Student: A cysteine sits in a loop at this binding site on acetyltransferase Pat from Microbulbifer. The target sequence is: MSHNRSVSNEHQIEQVTLGNGRRVSIRPICRSDSQLEKDLIEDLSPETRRDRFIGGSCKASQKLIELLTDNDHQIHEAFIALCTSDHAQRAVATAHYAVDADGQACECAVVVRDDWQGLGLGRLMLKRLIDCAKEQGLQRIYSIESADNKRVQTFARSMGFVCKADPKDYTLLTYTLNLQGNPPTNGYDAASKEAGINLG

The starting design, a 79-residue minibinder, is: SSISREVEVIITMARIVIKRLEQSKGNEEVLEQMIEIVEEIIEILEDEDKVNPSEKLENQLERLRRLLRSYKEQLKKLQ

Folding the sequences together gives this model.
Amino acid sequence: MSHNRSVSNEHQIEQVTLGNGRRVSIRPICRSDSQLEKDLIEDLSPETRRDRFIGGSCKASQKLIELLTDNDHQIHEAFIALCTSDHAQRAVATAHYAVDADGQACECAVVVRDDWQGLGLGRLMLKRLIDCAKEQGLQRIYSIESADNKRVQTFARSMGFVCKADPKDYTLLTYTLNLQGNPPTNGYDAASKEAGINLG
Amino acid sequence: SSISREVEVIITMARIVIKRLEQSKGNEEVLEQMIEIVEEIIEILEDEDKVNPSEKLENQLERLRRLLRSYKEQLKKLQ
């Protein structure tokens, strides 16, 4: 039924049921999400959770959290995945990218709460970033990860990323995905017919 | 011996934010924000290095200290 929509900017909420039946809402991050993202980051470590009850913690600075959630959705893009538990929303994943100064690539990061891993949520979050980067005309998306993180290696390969060593620090690897598809050889046939001639 | 997952995420998120801030180009206020963030991250990593020393942490610290020196030099040129 829907006809052309005007340009949508930042508000499409995606409701998703994950592989174990759990449900999340995925949407662009906004300034009011700062406490949700702070809680997610601090919950990544069981020791940090326990230390909060004893009066000490390892924690992201408030300034960093504010900057992560107050972004322009152009040079810095971000999404948050939320679940509802016991009458409150809780962040279970975030995804961020920032565009490099040359305007051709972006660096990304995806964070998924430990007890929500293995359900396809990281893939969904990364796909959201990839789709936005393609829409902005970016040529590549990449992440910089510790060389000893085998889970990231397996995940990145499954998403089509190519791994290269960091030239200045062998403890780091860069995983890169080319966002530009191969151009068709002189054949307009399949792409043209799909792109617009047969509007169903 | 590995860096905690919380600290790894903090380092990565700082890199994302710094990349954004660097494109705001060099005014005194933006440089002061980046310096503040880098100093806070260095402190977190120094504390982690005391508890869980690693070559990975020392490499990250060296990079951040170089970056901090660069920002402070840029700030001096604006003042």

How do they meet?

Tutor: Binder helix 1 lies against that cysteine, Cys58, and across the target's helices and strands. Helix 2 touches target Ser61 and Leu67, and helix 3 reaches the target loop around Tyr170. All structures and binding changes here are computed predictions, unconfirmed by measurement.

Student: The first mutant is Arg63Lys in binder helix 3, where arginine rests against target Asp169. Does the binder attach better than before?

Tutor: No, it is predicted to attach about as before. Lysine forms a salt bridge with Asp169, so either positive side chain seems acceptable. The starting design remains the running best, and only edits that improve on it are carried forward.

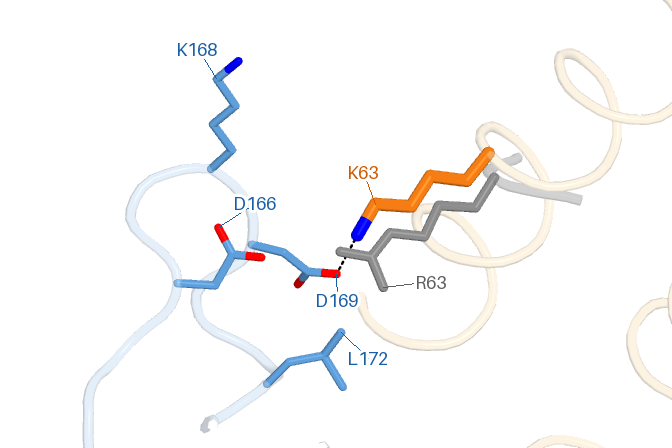
Arg63Lys is shown with the old side chain gray, the new one orange, and target residues including Asp169 and Leu172 blue. Dashes in these pictures mark polar contacts in a single prediction; the discussion ignores those that don't recur across predictions.

Student: Binder Arg20, in helix 1, hydrogen-bonds to target His76 and the Leu67 and Asp70 backbones, and touches Asn71 and Ile75. True or false: Arg20Gly changes binding very little.

Tutor: True, as modelled. Glycine only grazes target Ile75 and Ala98. Other contacts shift, with binder Met13 reaching target Val111, which may help offset the lost bonds.

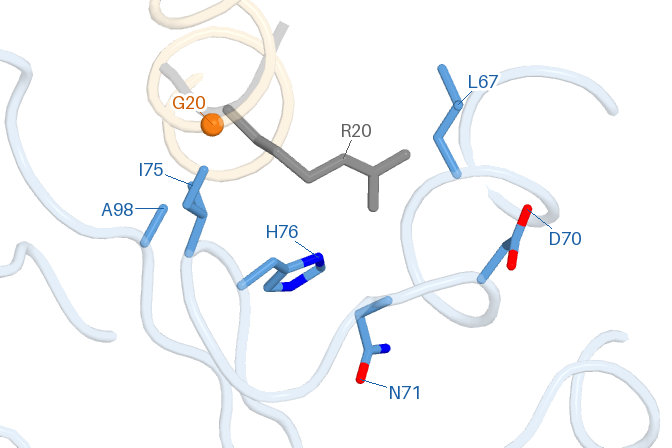
Arg20Gly is shown with target Leu67, Asp70, Ile75 and His76.

Student: Should I expect Arg20Ala, replacing that same hydrogen-bonding arginine, to leave binding intact or change it?

Tutor: Expect it to stay intact. Alanine touches only target His76. The arginine's elaborate network apparently brings little net benefit, perhaps because polar groups must shed water to form it.

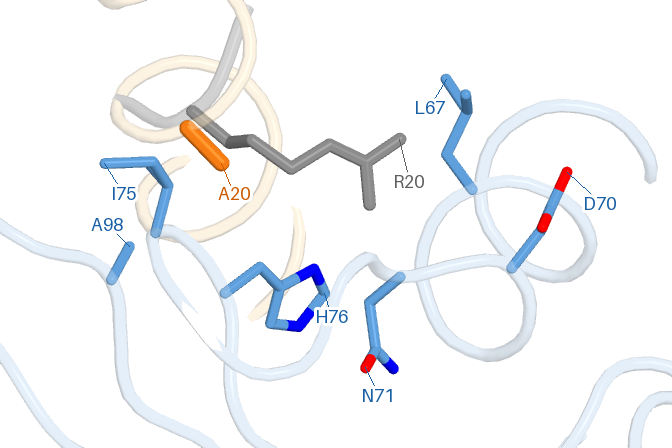
Arg20Ala is shown with target Leu67, Ile75 and His76.

Student: Binder Gln23, in helix 1, touches target Ile75 and Ala101 and hydrogen-bonds to the Val99 backbone. Binder Glu36, in helix 2, brushes target Lys63. How do Gln23Leu and Glu36Tyr together affect the bound state?

Tutor: Its predicted stability is about unaltered. Leucine keeps the packing but loses the hydrogen bond, while tyrosine lies against Lys63. The edits could each be neutral or could cancel.

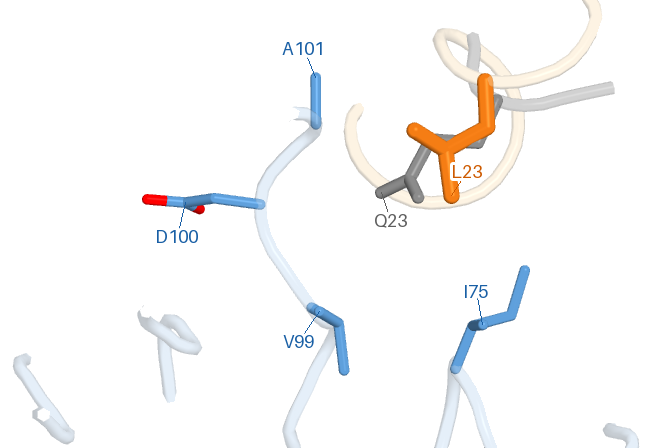
Gln23Leu is shown with target Ile75, Val99 and Ala101.

Student: Binder Glu40, in helix 2, hydrogen-bonds to target Ser61. After Glu40Gln, does the binder bind more or less avidly?

Tutor: Apparently neither; computed binding looks unchanged. Glutamine keeps that bond, suggesting that the serine needs no charged partner.

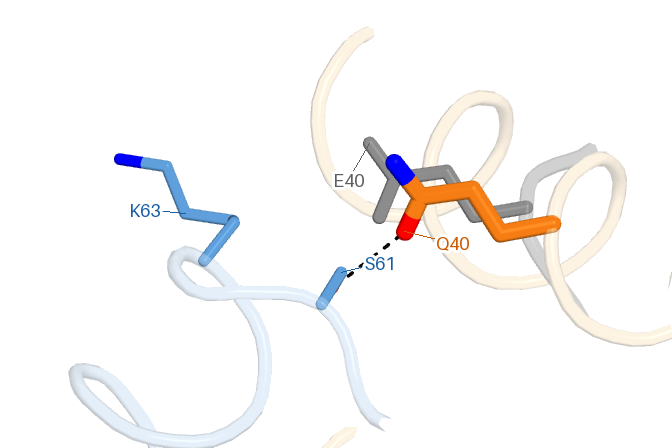
Glu40Gln is shown with target Ser61 and Lys63.

Student: Back to binder Arg63, against target Asp169. Which way does binding move for the Arg63Gln mutant?

Tutor: Neither way, in the prediction. Glutamine makes no lasting target contact. Taken with the lysine result, this suggests the position contributes little.

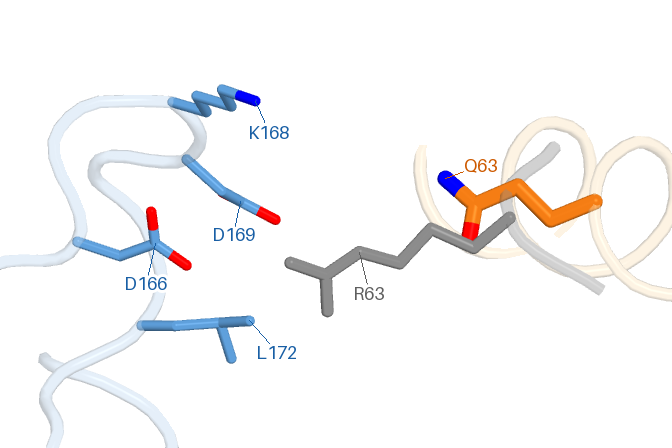
Arg63Gln is shown with target Asp166, Lys168 and Asp169.

Student: In helix 1, binder Arg15 forms a salt bridge with target Glu107 and hydrogen-bonds to the Ile144 backbone. Binder Ile16 touches target His76, His96 and Cys108. Does Arg15Glu with Ile16Leu attach better?

Tutor: No, predicted attachment is much the same. Glutamate has no persistent partner, while leucine meets target His96, Ala98 and Glu107. Leucine preserves the hydrophobic character, but the contacts don't explain why the charge reversal is tolerated.

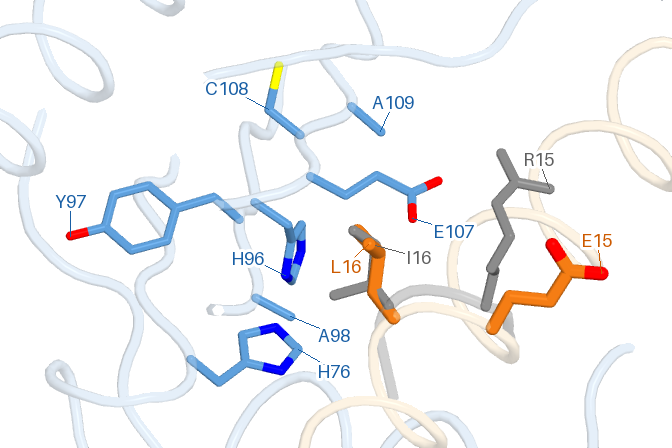
Arg15Glu and Ile16Leu are shown with target His76, His96, Ala98 and Glu107.

Student: Binder Met13, midway along helix 1, nestles against target Leu68, His96 and Ala109. True or false: compared with the running best, Met13Asn changes binding very little.

Tutor: True, by prediction. Of those partners, asparagine keeps only Leu68. Putting a short polar residue in place of a hydrophobic one often costs binding, and the contacts leave this tolerance unexplained.

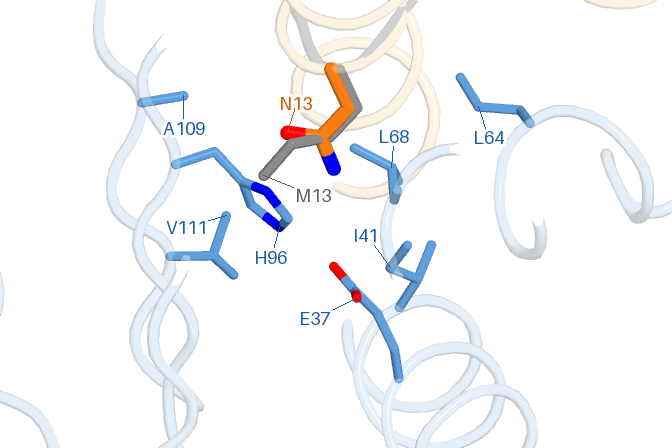
Met13Asn is shown with target Leu68, His96 and Ala109.

Student: One turn earlier, binder Ile10 touches target Ile41, Lys59 and Ala60. Should Ile10Leu leave binding intact or change it?

Tutor: It is expected to leave it intact. Leucine retains Ile41 and Ala60, probably because it offers similar hydrophobic bulk.

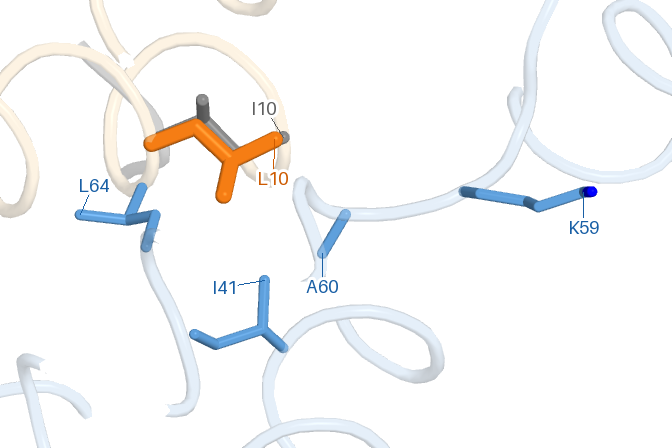
Ile10Leu is shown with target Ile41, Lys59 and Ala60.

Student: Binder Glu55, in helix 3, leans on target Tyr170 and hydrogen-bonds to it. How would you characterise the impact of Glu55Ala on the bound state?

Tutor: The modelled complex is about as stable as before. Alanine loses the contact, so that bond may be worth little more than bonding to water.

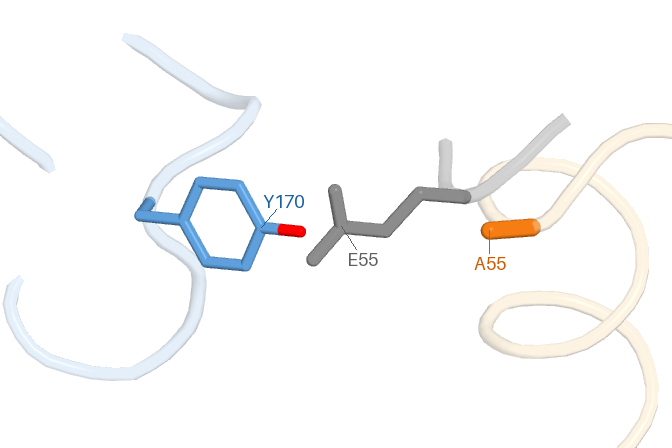
Glu55Ala is shown with target Tyr170.

Student: Binder Glu6, early in helix 1, touches target Ile41 and Cys58 and hydrogen-bonds to Thr48. After Glu6Phe, is binding more or less avid?

Tutor: More avid, the prediction suggests. Phenylalanine gives up Thr48 but spreads across target Ile41, Glu42, Cys58, Lys59 and Ala60. A broad nonpolar ring probably suits this space between helix and loop better than a carboxylate, which is costly to bury. Glu6Phe is carried forward as the running best.

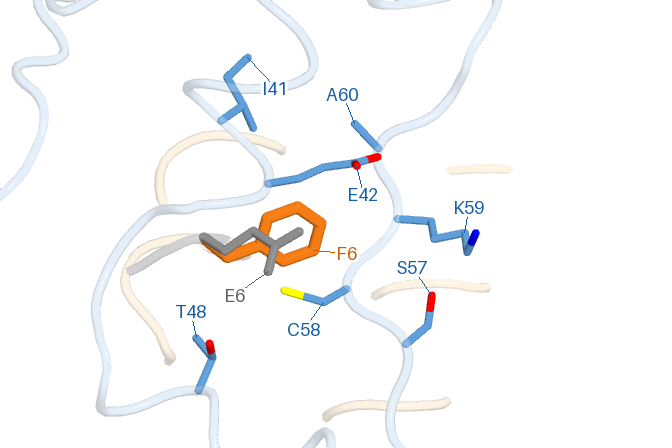
Glu6Phe is shown with target Ile41, Glu42, Thr48, Cys58, Lys59 and Ala60.

Student: In that design, binder Gln23 hydrogen-bonds to the target Val99 backbone and touches Ala101. Binder Lys56, in helix 3, forms a salt bridge with target Asp148 and touches Thr171. Which way does binding move with Gln23His plus Lys56Tyr?

Tutor: Upward: predicted binding improves. Histidine keeps the backbone bond and touches target Ile75 in place of Ala101. Tyrosine trades the salt bridge for packing against target Ser146, Thr171 and Leu172. The rings may cover more surface, though neither edit can be credited alone. Both join Glu6Phe in the running best.

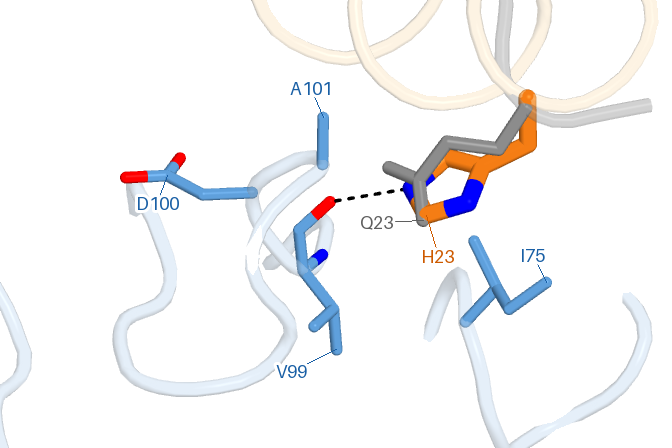
Gln23His is shown with target Ile75, Val99 and Ala101.

Student: Binder Glu43, in helix 2, has no regular target contact, while binder Glu55 now touches target Thr171 as well as bonding to Tyr170. Does Glu43Asp with Glu55Asp attach better?

Tutor: No, computed attachment is about level. Binder Asp43 stays clear of the target, and Asp55 keeps the Tyr170 bond while losing Thr171. Shortening these acids seems to disturb little that matters.

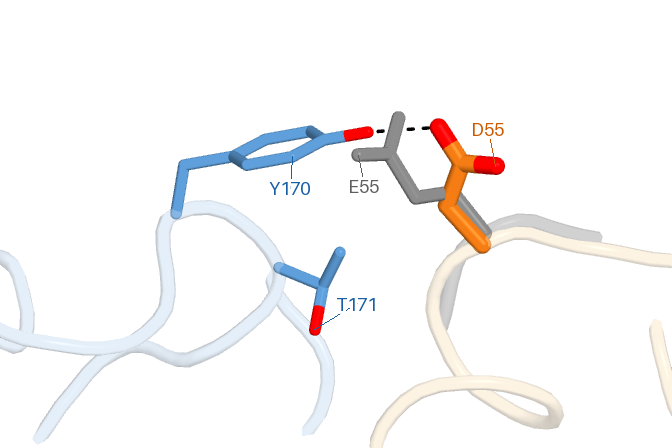
Glu55Asp is shown with target Tyr170 and Thr171.

Student: Binder Arg20 still bonds to target Leu67, Asp70 and His76, and binder Ile44, in helix 2, skims target Ser57 and Lys59. True or false: Arg20Met with Ile44Val changes binding very little.

Tutor: True, as predicted. Methionine lies against Leu67 and His76 without hydrogen bonds, and valine slips out of contact. As with glycine and alanine, the arginine appears dispensable.

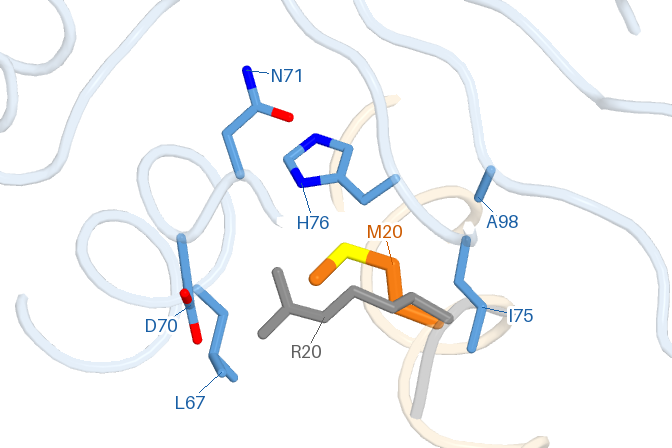
Arg20Met is shown with target Leu67, Asp70 and His76.

Student: Binder Asp47, in helix 2, just reaches target Ser57, and binder Glu55 meets target Tyr170 and Thr171. Should Asp47Lys with Glu55Asp leave binding intact or change it?

Tutor: Modelled binding stays intact. Lysine also only grazes Ser57, and aspartate again holds Tyr170. Binder position 47 is probably too peripheral for its charge to matter.

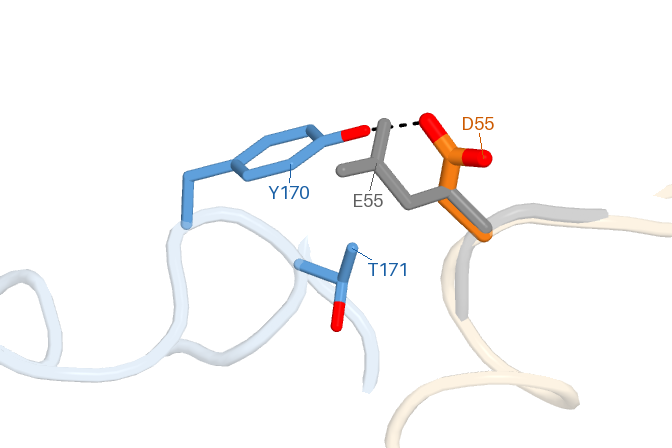
Glu55Asp is drawn beside target Tyr170 and Thr171.

Student: Binder Ile44 and Asp47 both lightly touch the target loop around Ser57. What does combining Ile44Val and Asp47Lys do to the bound state?

Tutor: Its computed stability is essentially unaltered. Neither new residue keeps a target contact, again suggesting that this stretch of helix 2 contributes little.

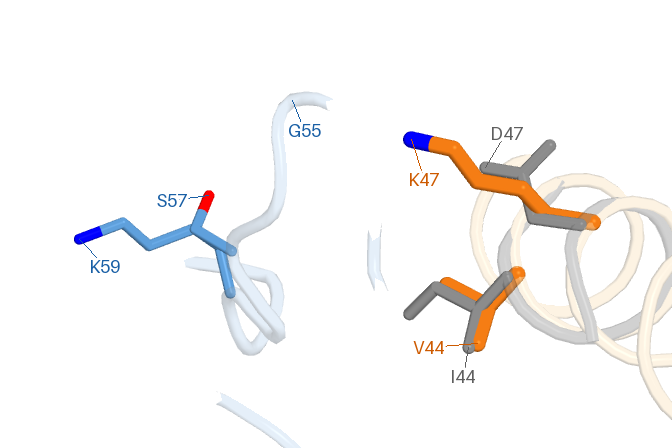
Ile44Val and Asp47Lys are shown with target Gly55, Ser57 and Lys59.

Student: Which design is best overall?

Tutor: The one carrying Glu6Phe, Gln23His and Lys56Tyr. It is predicted to bind better than the start, with a confidently modelled interface. Its sequence is: SSISRFVEVIITMARIVIKRLEHSKGNEEVLEQMIEIVEEIIEILEDEDKVNPSEYLENQLERLRRLLRSYKEQLKKLQ

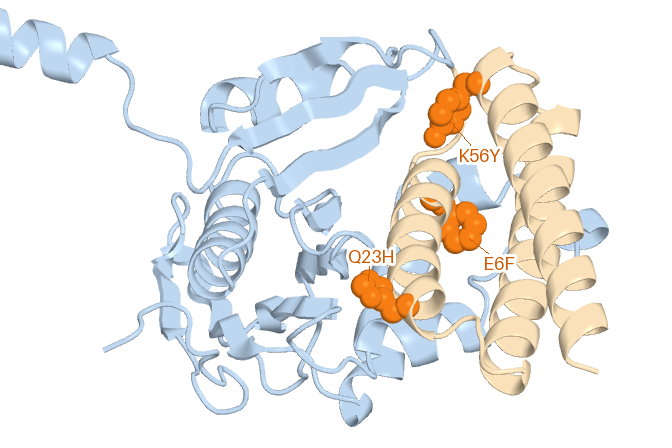
The final complex is shown with the target pale blue, the binder pale orange, and the side chains from Glu6Phe, Gln23His and Lys56Tyr as orange spheres.

Student: So what does this target want from a binder?

Tutor: The predictions favor a helix 1 with a hydrophobic face. The clearest preference is an aromatic ring at binder position 6, between target Ile41 and the Cys58 loop. They also favor, as a pair, binder His23 bonding to the target Val99 backbone and binder Tyr56 against target Ser146, Thr171 and Leu172.

Binder Val9, Ile10, Met13, Ile16 and Val17 form the rest of that face, although position 13 tolerates asparagine. Binder Arg5 pairs with target Asp114, and binder Lys19 with target Asp100 and Glu107. Positive charge looks suitable there, but positions 5, 9, 17 and 19 are judged on contacts alone.

No mutant is predicted to bind clearly worse, so the cautions are modest. Avoid glutamate at position 6, and avoid assuming that a richly hydrogen-bonded residue such as binder Arg20 is essential. Adjusting charge or length at binder positions 40, 43, 44, 47, 55 and 63 brings no predicted benefit in these mutants; both predicted gains come with rings laid against the target.